# Refining a minibinder against ZapA

How can a small protein hold both a greasy helix and the edge of a β-strand? This site on ZapA, a cell division protein from Eubacteriales, presents both: the helix calls for complementary nonpolar side chains, the strand for backbone hydrogen bonds, and nearby lysines and arginines for polar partners.

Target sequence: MIYFYIRYIILRKGGQSRRKGRVSVKNRVTVTIGGMEYHLLADDDPQYVKKTAELVDRKLREVHQGSANLSALTAAVMAALNIADDYYKAQAASDSLRSQIREYADEAASLRAELARLKRG

Starting binder, 81 residues: SNILILMGEALQEALDLIENNGFNEETVEELLGRLGITDPEDAMDVLEALIDVIDDMEDGASPEEIQEAAEAFERAVEEAQ

Predicted complex (target, then binder):
């Protein structure tokens, strides 16, 4: 009985898999967050995935240092909010640096124009 | 463009077996044996849920859709054990 059902299912899927070959699995990465193991499937390089997990784990530890009695869901939401805060601060700092670079570029162009004028003089 | 899903232990083992040995009768029998699944209706439910995960991955479903299918597979395994 079970063999017949298994064979039927395999024959249906075998037709599809033969056309596409084997299942494409990019990267499987095992990480530890909050003392728990997670098995991730991602397109990114495993070292980058581990770096991302390390950041989440660190933020979660910081949340727990503030309160050891939080539920896992609450702690995860607080960690996510802290990461989002870091993101917006980094984005603001990047915008400020871009403005500063534009100002220096404009000043350099003005100084070059003045130098060229003085050399003709 | 990062596709991150969380795989349970049963799905990780299933994909590992398929990746190493292909999707065939012997591999499926090995998987069901490792999972302790002997009831034919349970075996069919688990295999159908596994195929749904694989199809979603191959068809480029969203990470959320693949995660939902992956969790359905884990539930089918838990119910079959």
């Amino acid at each position: 009985m079970i063999y017949f059902y298994i064979r039927y299912i395999i024959l249906r899927k075998g037709g599809q898999s033969r056309r596409k070959g084997r299942v494409s699995v990019k990267n499987r990465v095992t990480v530890t967050i909050g003392g728990m193991e997670y098995h991730l499937l991602a397109d990114d390089d495993p070292q980058y995935v581990k770096k991302t997990a390390e950041l989440v784990d660190r933020k979660l530890r910081e949340v727990h240092q503030g309160s050891a009695n939080l539920s896992a869901l609450t702690a995860a939401v607080m960690a996510a909010l802290n990461i989002a805060d870091d993101y917006y601060k980094a984005q603001a700092a990047s915008d400020s640096l871009r403005s500063q670079i534009r100002e220096y570029a404009d000043e350099a162009a003005s100084l070059r124009a003045e130098l060229a004028r003085l050399k003709r003089g | 463009s990062n596709i991150l899903i969380l795989m349970g232990e049963a799905l990780q083992e299933a994909l590992d077996l398929i990746e190493n040995n292909g999707f065939n009768e012997e591999t499926v029998e090995e998987l069901l044996g490792r999972l302790g699944i002997t009831d034919p209706e349970d075996a069919m439910d688990v295999l159908e849920a596994l195929i749904d995960v694989i199809d979603d991955m191959e068809d480029g479903a969203s990470p959320e859709e693949i995660q939902e299918a992956a969790e359905a597979f884990e539930r089918a395994v838990e119910e079959a054990q």

No experiment stands behind the structures or outcomes here; all are computed. Each round makes substitutions in the binder and compares the result with the baseline, the best design so far.

## Round 1: Asn2 to Ser, Leu47 to Met

Owing to these substitutions, predicted binding changes little. Ser2, in the binder's opening loop, gains a hydrogen bond to target Asp44, while Met47, in helix 3, gives up leucine's contacts with target Ile6 and Ile9. Gain and loss may cancel. The baseline stays.

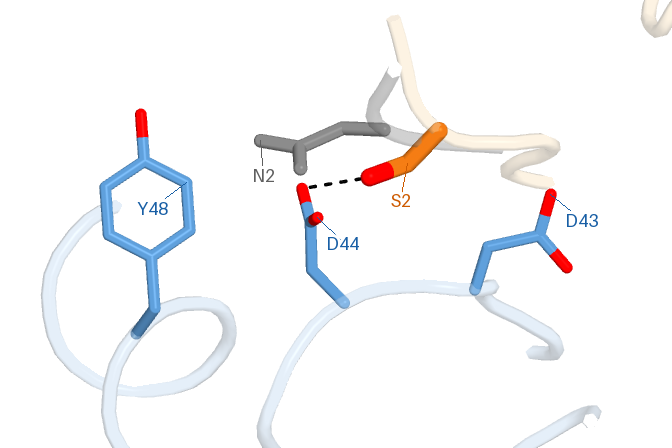
Asn2 to Ser beside target Asp43, Asp44 and Tyr48, with the old side chain gray, the new one orange and target residues blue. In every panel, a dashed line is a polar contact in that particular model; the text follows the consensus of the predictions, so the two can differ.

## Round 2: Gln12 to Asn, Met44 to Leu

It would seem that this pair leaves predicted affinity far higher. In helix 3, Met44 lay against target Tyr5 and Ile9; Leu44 meets Ile2, Tyr5 and Ile6. Branched, less flexible leucine may suit this nonpolar face better. In helix 1, the shorter Asn12 still hydrogen-bonds to target Arg28, and binder Glu9 picks up a bond to His39. The credit cannot be divided, and both substitutions enter the baseline.

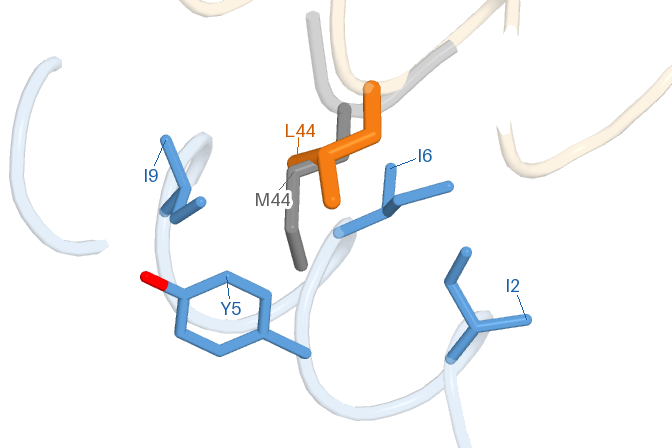
Met44 to Leu with target Ile2, Tyr5, Ile6 and Ile9.

## Round 3: Ser1 to Asp, Met7 to Ala

The change is about neutral for predicted binding. Asp1, at the binder's tip, finds no lasting partner. In the binder's strand, Ala7 loses methionine's reach to target Arg28 but keeps the backbone hydrogen bond to His39, which may explain the tolerance. Neither is kept.

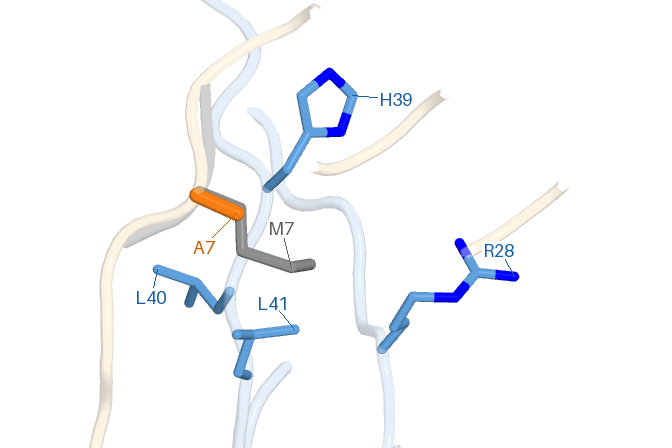
Met7 to Ala with target Arg28, His39, Leu40 and Leu41.

## Round 4: Val28 to Leu, Pro40 to Val

This variant is probably a worse binder, by prediction. Leu28, in helix 2, adds target Ile6 to its contact with Ile10. Val40, in helix 3, trades target Tyr3 for Tyr5, while binder Glu41 and Leu44 lose Ile2. The helices may sit less well together, though either substitution could be responsible. The baseline holds.

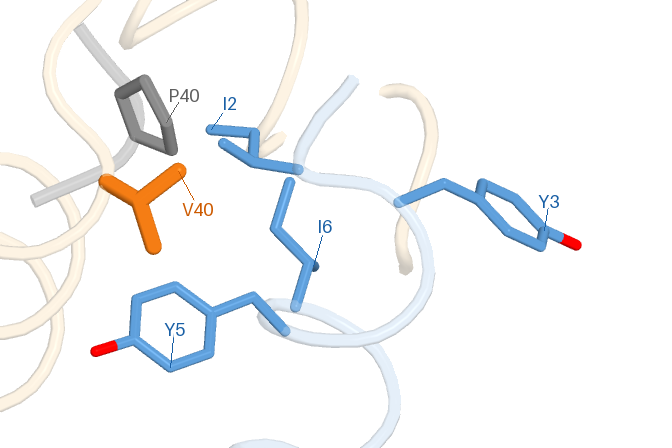
Pro40 to Val with target Ile2, Tyr3, Tyr5 and Ile6.

## Round 5: Leu6 to Ile, Met7 to Leu

The predicted outcome is a more stable complex. Position 6 shifts from target Leu40 to Tyr38, while Leu7 retains methionine's contacts with Arg28, His39 and Leu41, including the backbone hydrogen bond. Isoleucine's β-branching favors strands and could contribute, but its effect is not isolated. Both are carried forward.

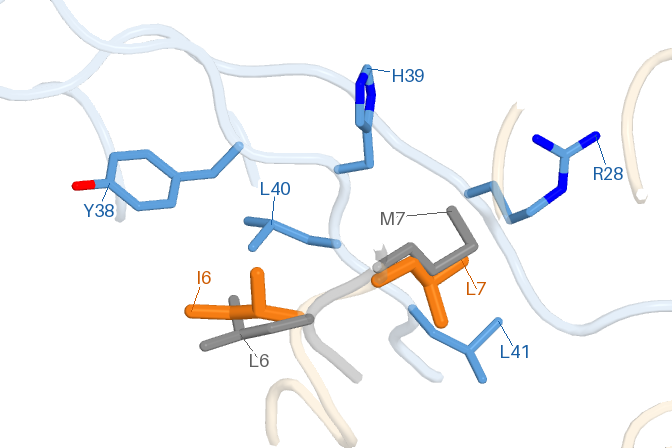
Leu6 to Ile and Met7 to Leu with target Arg28, Tyr38, His39, Leu40 and Leu41.

## Round 6: Ile6 to Ser, Glu48 to Asp

Here the pair lowers predicted binding sharply. Small, polar Ser6 loses target Tyr38 and only grazes His39 and Leu40. Position 48, in helix 3, is marginal to the interface with either acid. Lost nonpolar contact along the strand is a plausible cause, though aspartate also suits helices less well. Both are discarded.

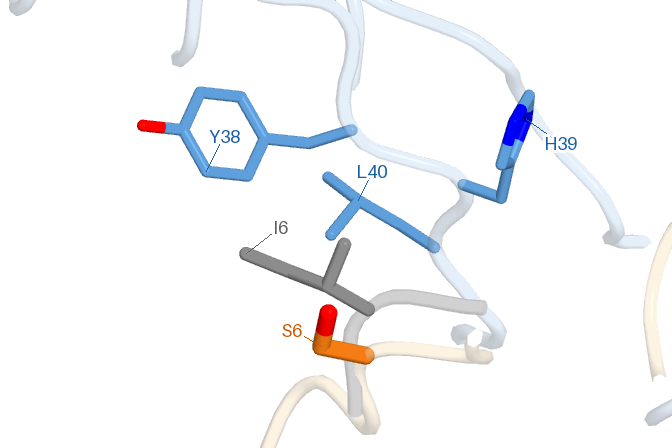
Ile6 to Ser with target Tyr38, His39 and Leu40.

## Round 7: Pro63 to Leu

Owing to this substitution, the modelled complex strengthens. Proline in helix 4 had no lasting target contact; leucine reaches Lys26, Leu41 and Ala42. Binder Ala61 and Ile66 also engage target Lys26. Leucine apparently covers unused nonpolar surface and draws its neighbors into the interface. It joins the baseline.

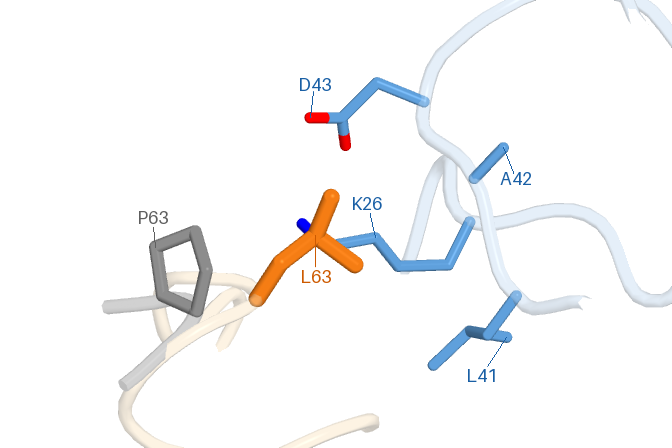
Pro63 to Leu with target Lys26, Leu41, Ala42 and Asp43.

## Round 8: Phe23 to Glu

It would seem that glutamate leaves predicted affinity far lower. Phe23, in the loop between helices 1 and 2, rests against target Ile10, Lys13 and Gly14. The variant cannot be placed reliably, so its contacts are unknown. Glycine leaves room for a flat ring on a helix surface, and a carboxylate is presumably a poor replacement, even near lysine. Phe23 stays.

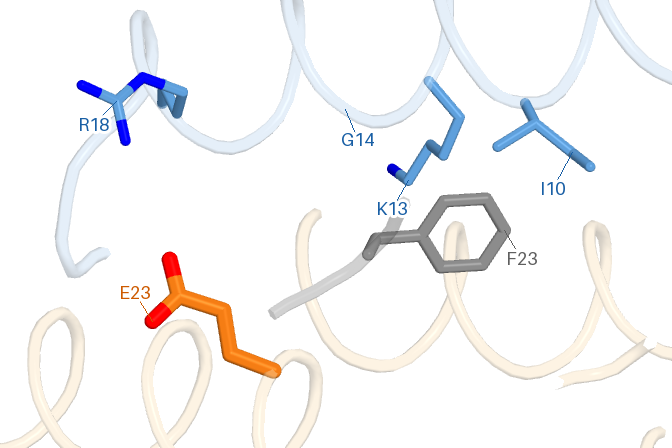
Phe23 to Glu, laid onto the earlier design's pose, with target Ile10, Lys13, Gly14 and Arg18.

## Round 9: Phe23 to Ala, Met57 to Leu

The change badly hurts predicted binding. Ala23 loses the ring's contacts with target Ile10, Lys13 and Gly14, while position 57, in helix 3, only brushes the target before and after. Alanine is nonpolar but probably too small for the space. The pair is dropped.

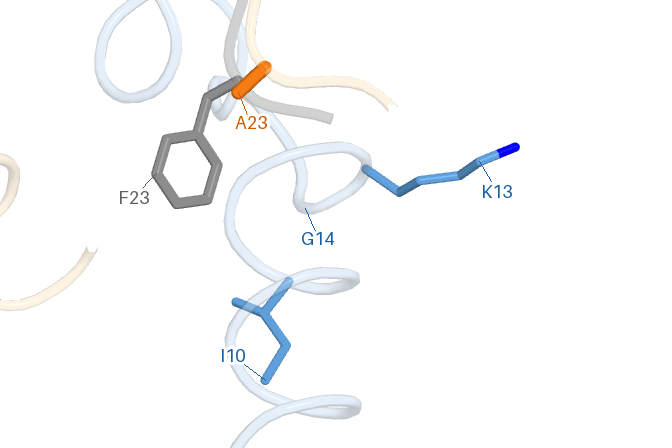
Phe23 to Ala with target Ile10, Lys13 and Gly14.

## Round 10: Ile3 to Phe, Leu4 to Ala

This variant is predicted to be a better binder. In the opening loop, Ile3 hardly met target Ala42 and Asp43, whereas Phe3 lies against Tyr48, Val49 and Thr52 on another target helix. Ala4 largely surrenders leucine's contacts with target Leu40 and Ala42. The new aromatic contact may outweigh that loss, or alanine may make room for it. Both enter the baseline.

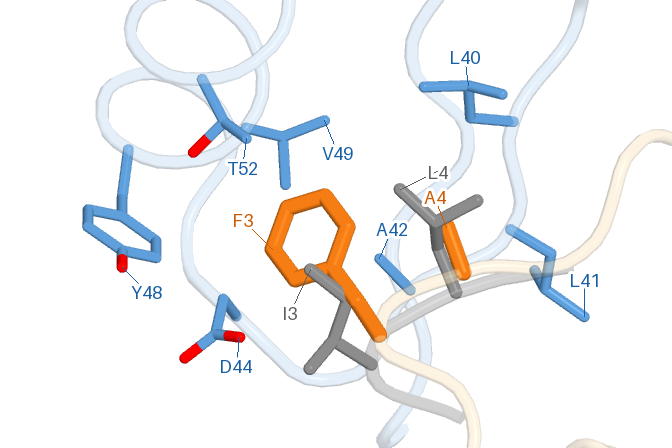
Ile3 to Phe and Leu4 to Ala with target Leu40, Ala42, Tyr48, Val49 and Thr52.

## Round 11: Gly8 to Ser, Glu25 to Pro

The computed outcome is an essentially unchanged complex. Loop position 8 stays clear of the target. In helix 2, Pro25 forfeits the salt bridge to target Arg7, but still touches Arg7 and Ile10 and adds Leu11. Nonpolar contact may compensate for the lost charge pair. The baseline remains.

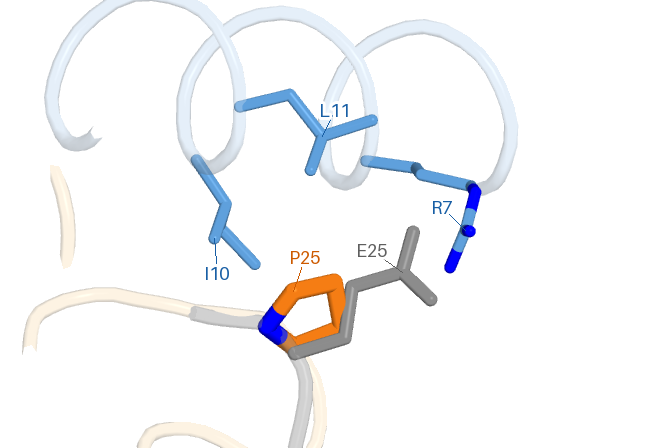
Glu25 to Pro with target Arg7, Ile10 and Leu11.

## Round 12: Phe23 to His, Ile66 to Leu

Here the substitutions lower predicted binding greatly. No trustworthy placement emerges to compare with Phe23 on the target helix, or Ile66, in helix 4, on target Lys26 and Leu41. Histidine's smaller, more polar ring is a likely cause, but Leu66 may share the blame. Neither is retained.

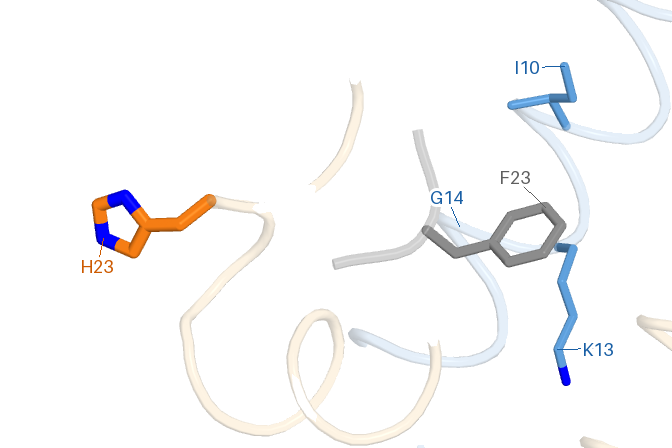
Phe23 to His, laid onto the earlier design's pose, with target Ile10, Lys13 and Gly14.

## Round 13: Phe23 to Tyr, Leu63 to Val

Owing to this pair, the predicted complex weakens. Tyr23 keeps target Ile10 but loses Lys13 and Gly14, perhaps because its hydroxyl displaces the ring. The shorter Val63 loses target Lys26 and only skims Leu41 and Ala42. Either loss could matter, and the baseline stands.

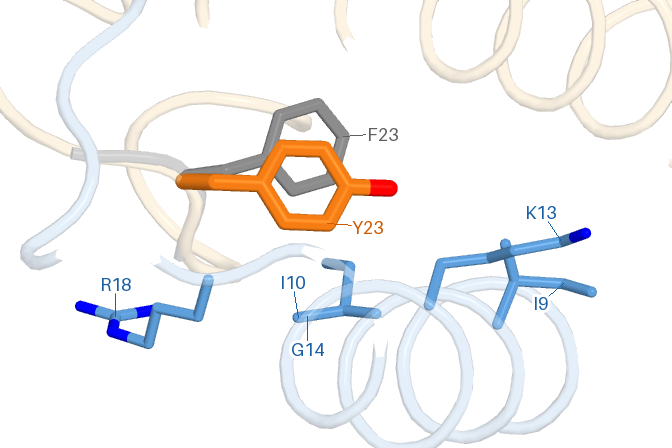
Phe23 to Tyr with target Ile9, Ile10, Lys13, Gly14 and Arg18.

## Round 14: Glu25 to Pro, Glu48 to Arg

It would seem that these substitutions leave predicted affinity about where it was. Pro25 again exchanges the salt bridge with target Arg7 for contact with Leu11. Arg48 scarcely reaches target Tyr5, so its reversed charge probably matters little. Neither is adopted.

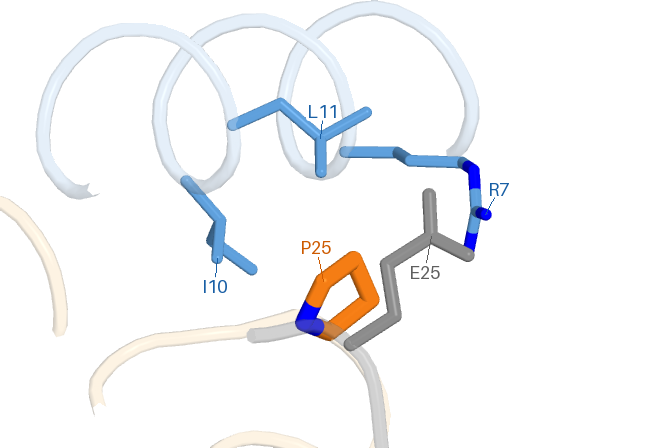
Glu25 to Pro with target Arg7, Ile10 and Leu11.

## Round 15: Glu25 to Pro, Val28 to Ala

The change is roughly neutral for modelled binding. Pro25 makes the same exchange, and Ala28 still touches target Ile10 as valine did, suggesting that little bulk is needed there. The baseline is unchanged.

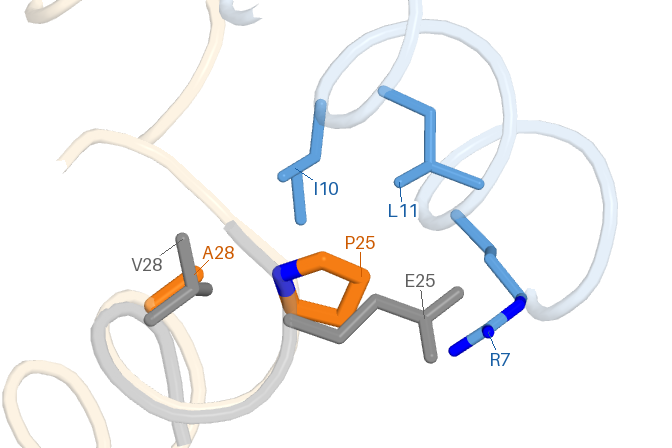
Glu25 to Pro and Val28 to Ala with target Arg7, Ile10 and Leu11.

## Round 16: Glu25 to Pro, Arg75 to Glu

This is probably a neutral change in predicted binding. Position 75, in helix 4, makes no lasting target contact with either charge. Pro25 once more sits against target Arg7, Ile10 and Leu11, reinforcing the inference that the salt bridge is replaceable. Neither substitution is kept.

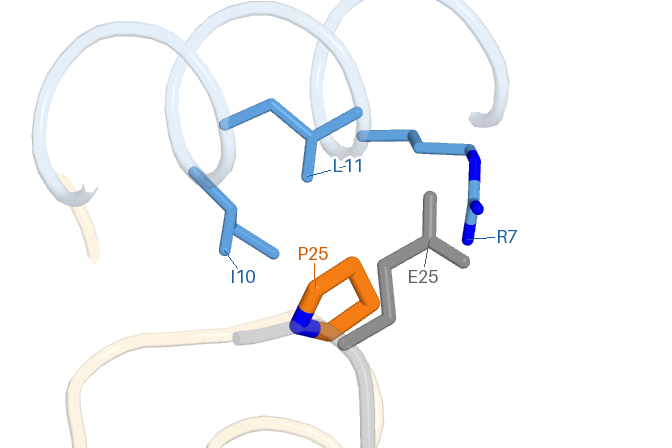
Glu25 to Pro with target Arg7, Ile10 and Leu11.

## Round 17: Glu58 to Leu, Leu63 to Trp

The predicted outcome is a much less stable complex. In helix 3, Leu58 touches target Val23 but sacrifices glutamate's salt bridge to Lys13 and hydrogen bond to Ser17. Trp63 keeps leucine's partners and adds a hydrogen bond to target Asp43, yet binder Phe3 loses Tyr48 and Thr52. Lost polar bonds, crowding by tryptophan, or both could be responsible. The baseline stays.

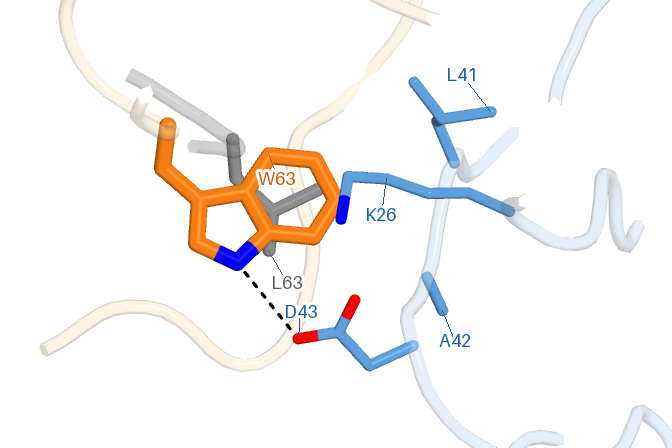
Leu63 to Trp with target Lys26, Leu41, Ala42 and Asp43.

## Round 18: Leu63 to Phe, Ile66 to Arg

Here the pair lowers predicted binding. Phe63 holds none of leucine's target contacts. Arg66 trades target Lys26 and Leu41 for a salt bridge with Asp43, and binder Ala61 loses its hydrogen bond to Lys26. The new charge pair apparently cannot repay these losses. Both are discarded.

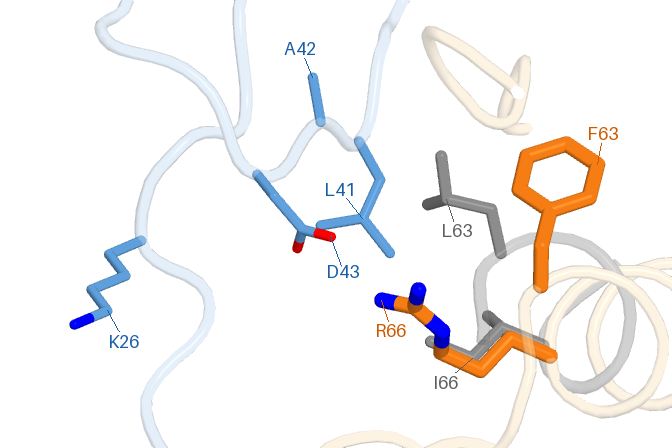
Leu63 to Phe and Ile66 to Arg with target Lys26, Leu41, Ala42 and Asp43.

## What the predictions favor

The best design is the baseline from round 10, predicted to bind far better than the start, with a confidently modelled interface. It carries Phe3, Ala4, Ile6, Leu7, Asn12, Leu44 and Leu63.

Final sequence: SNFAIILGEALNEALDLIENNGFNEETVEELLGRLGITDPEDALDVLEALIDVIDDMEDGASLEEIQEAAEAFERAVEEAQ

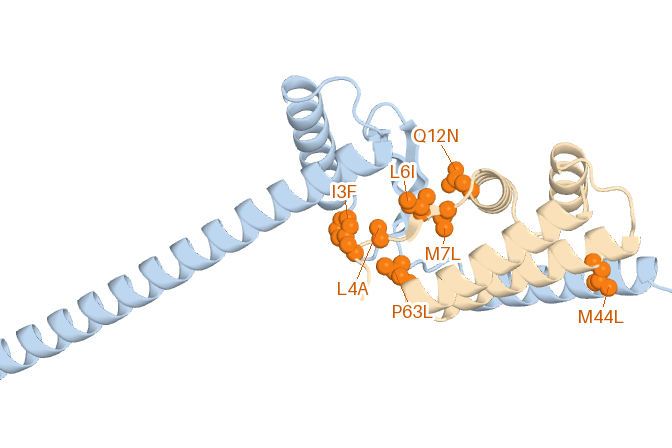
The whole final complex, with the target pale blue, the binder pale orange and side chains that differ from the start as orange spheres.

On the target's first helix, the predictions favor nonpolar coverage: binder Phe23 over Ile10, Lys13 and Gly14, and Leu44 against Ile2, Tyr5 and Ile6. Along the target strand, they favor backbone hydrogen bonds from binder Ile5 and Leu7 to Leu41 and His39, with a branched nonpolar residue at position 6 against Tyr38. Binder Phe3 supplies a ring for target Tyr48, Val49 and Thr52, while medium-sized aliphatic side chains at 63 and 66 cover Lys26 and Leu41.

Polar partners complete the modelled interface. Binder Asn12, Asp16 and Glu19 meet target Arg28, Asp55 and Glu58 meet Lys13, and Asp59 meets Lys20, although their individual contributions are untested. Binder positions 25, 48 and 75 appear tolerant of charge changes.

The predictions argue against replacing Phe23, even with another ring. With less certainty, because these substitutions came in pairs, they also disfavor a small polar residue at 6, a smaller or aromatic one at 63, removing the acid at 58, and trading nonpolar contact at 66 for a salt bridge.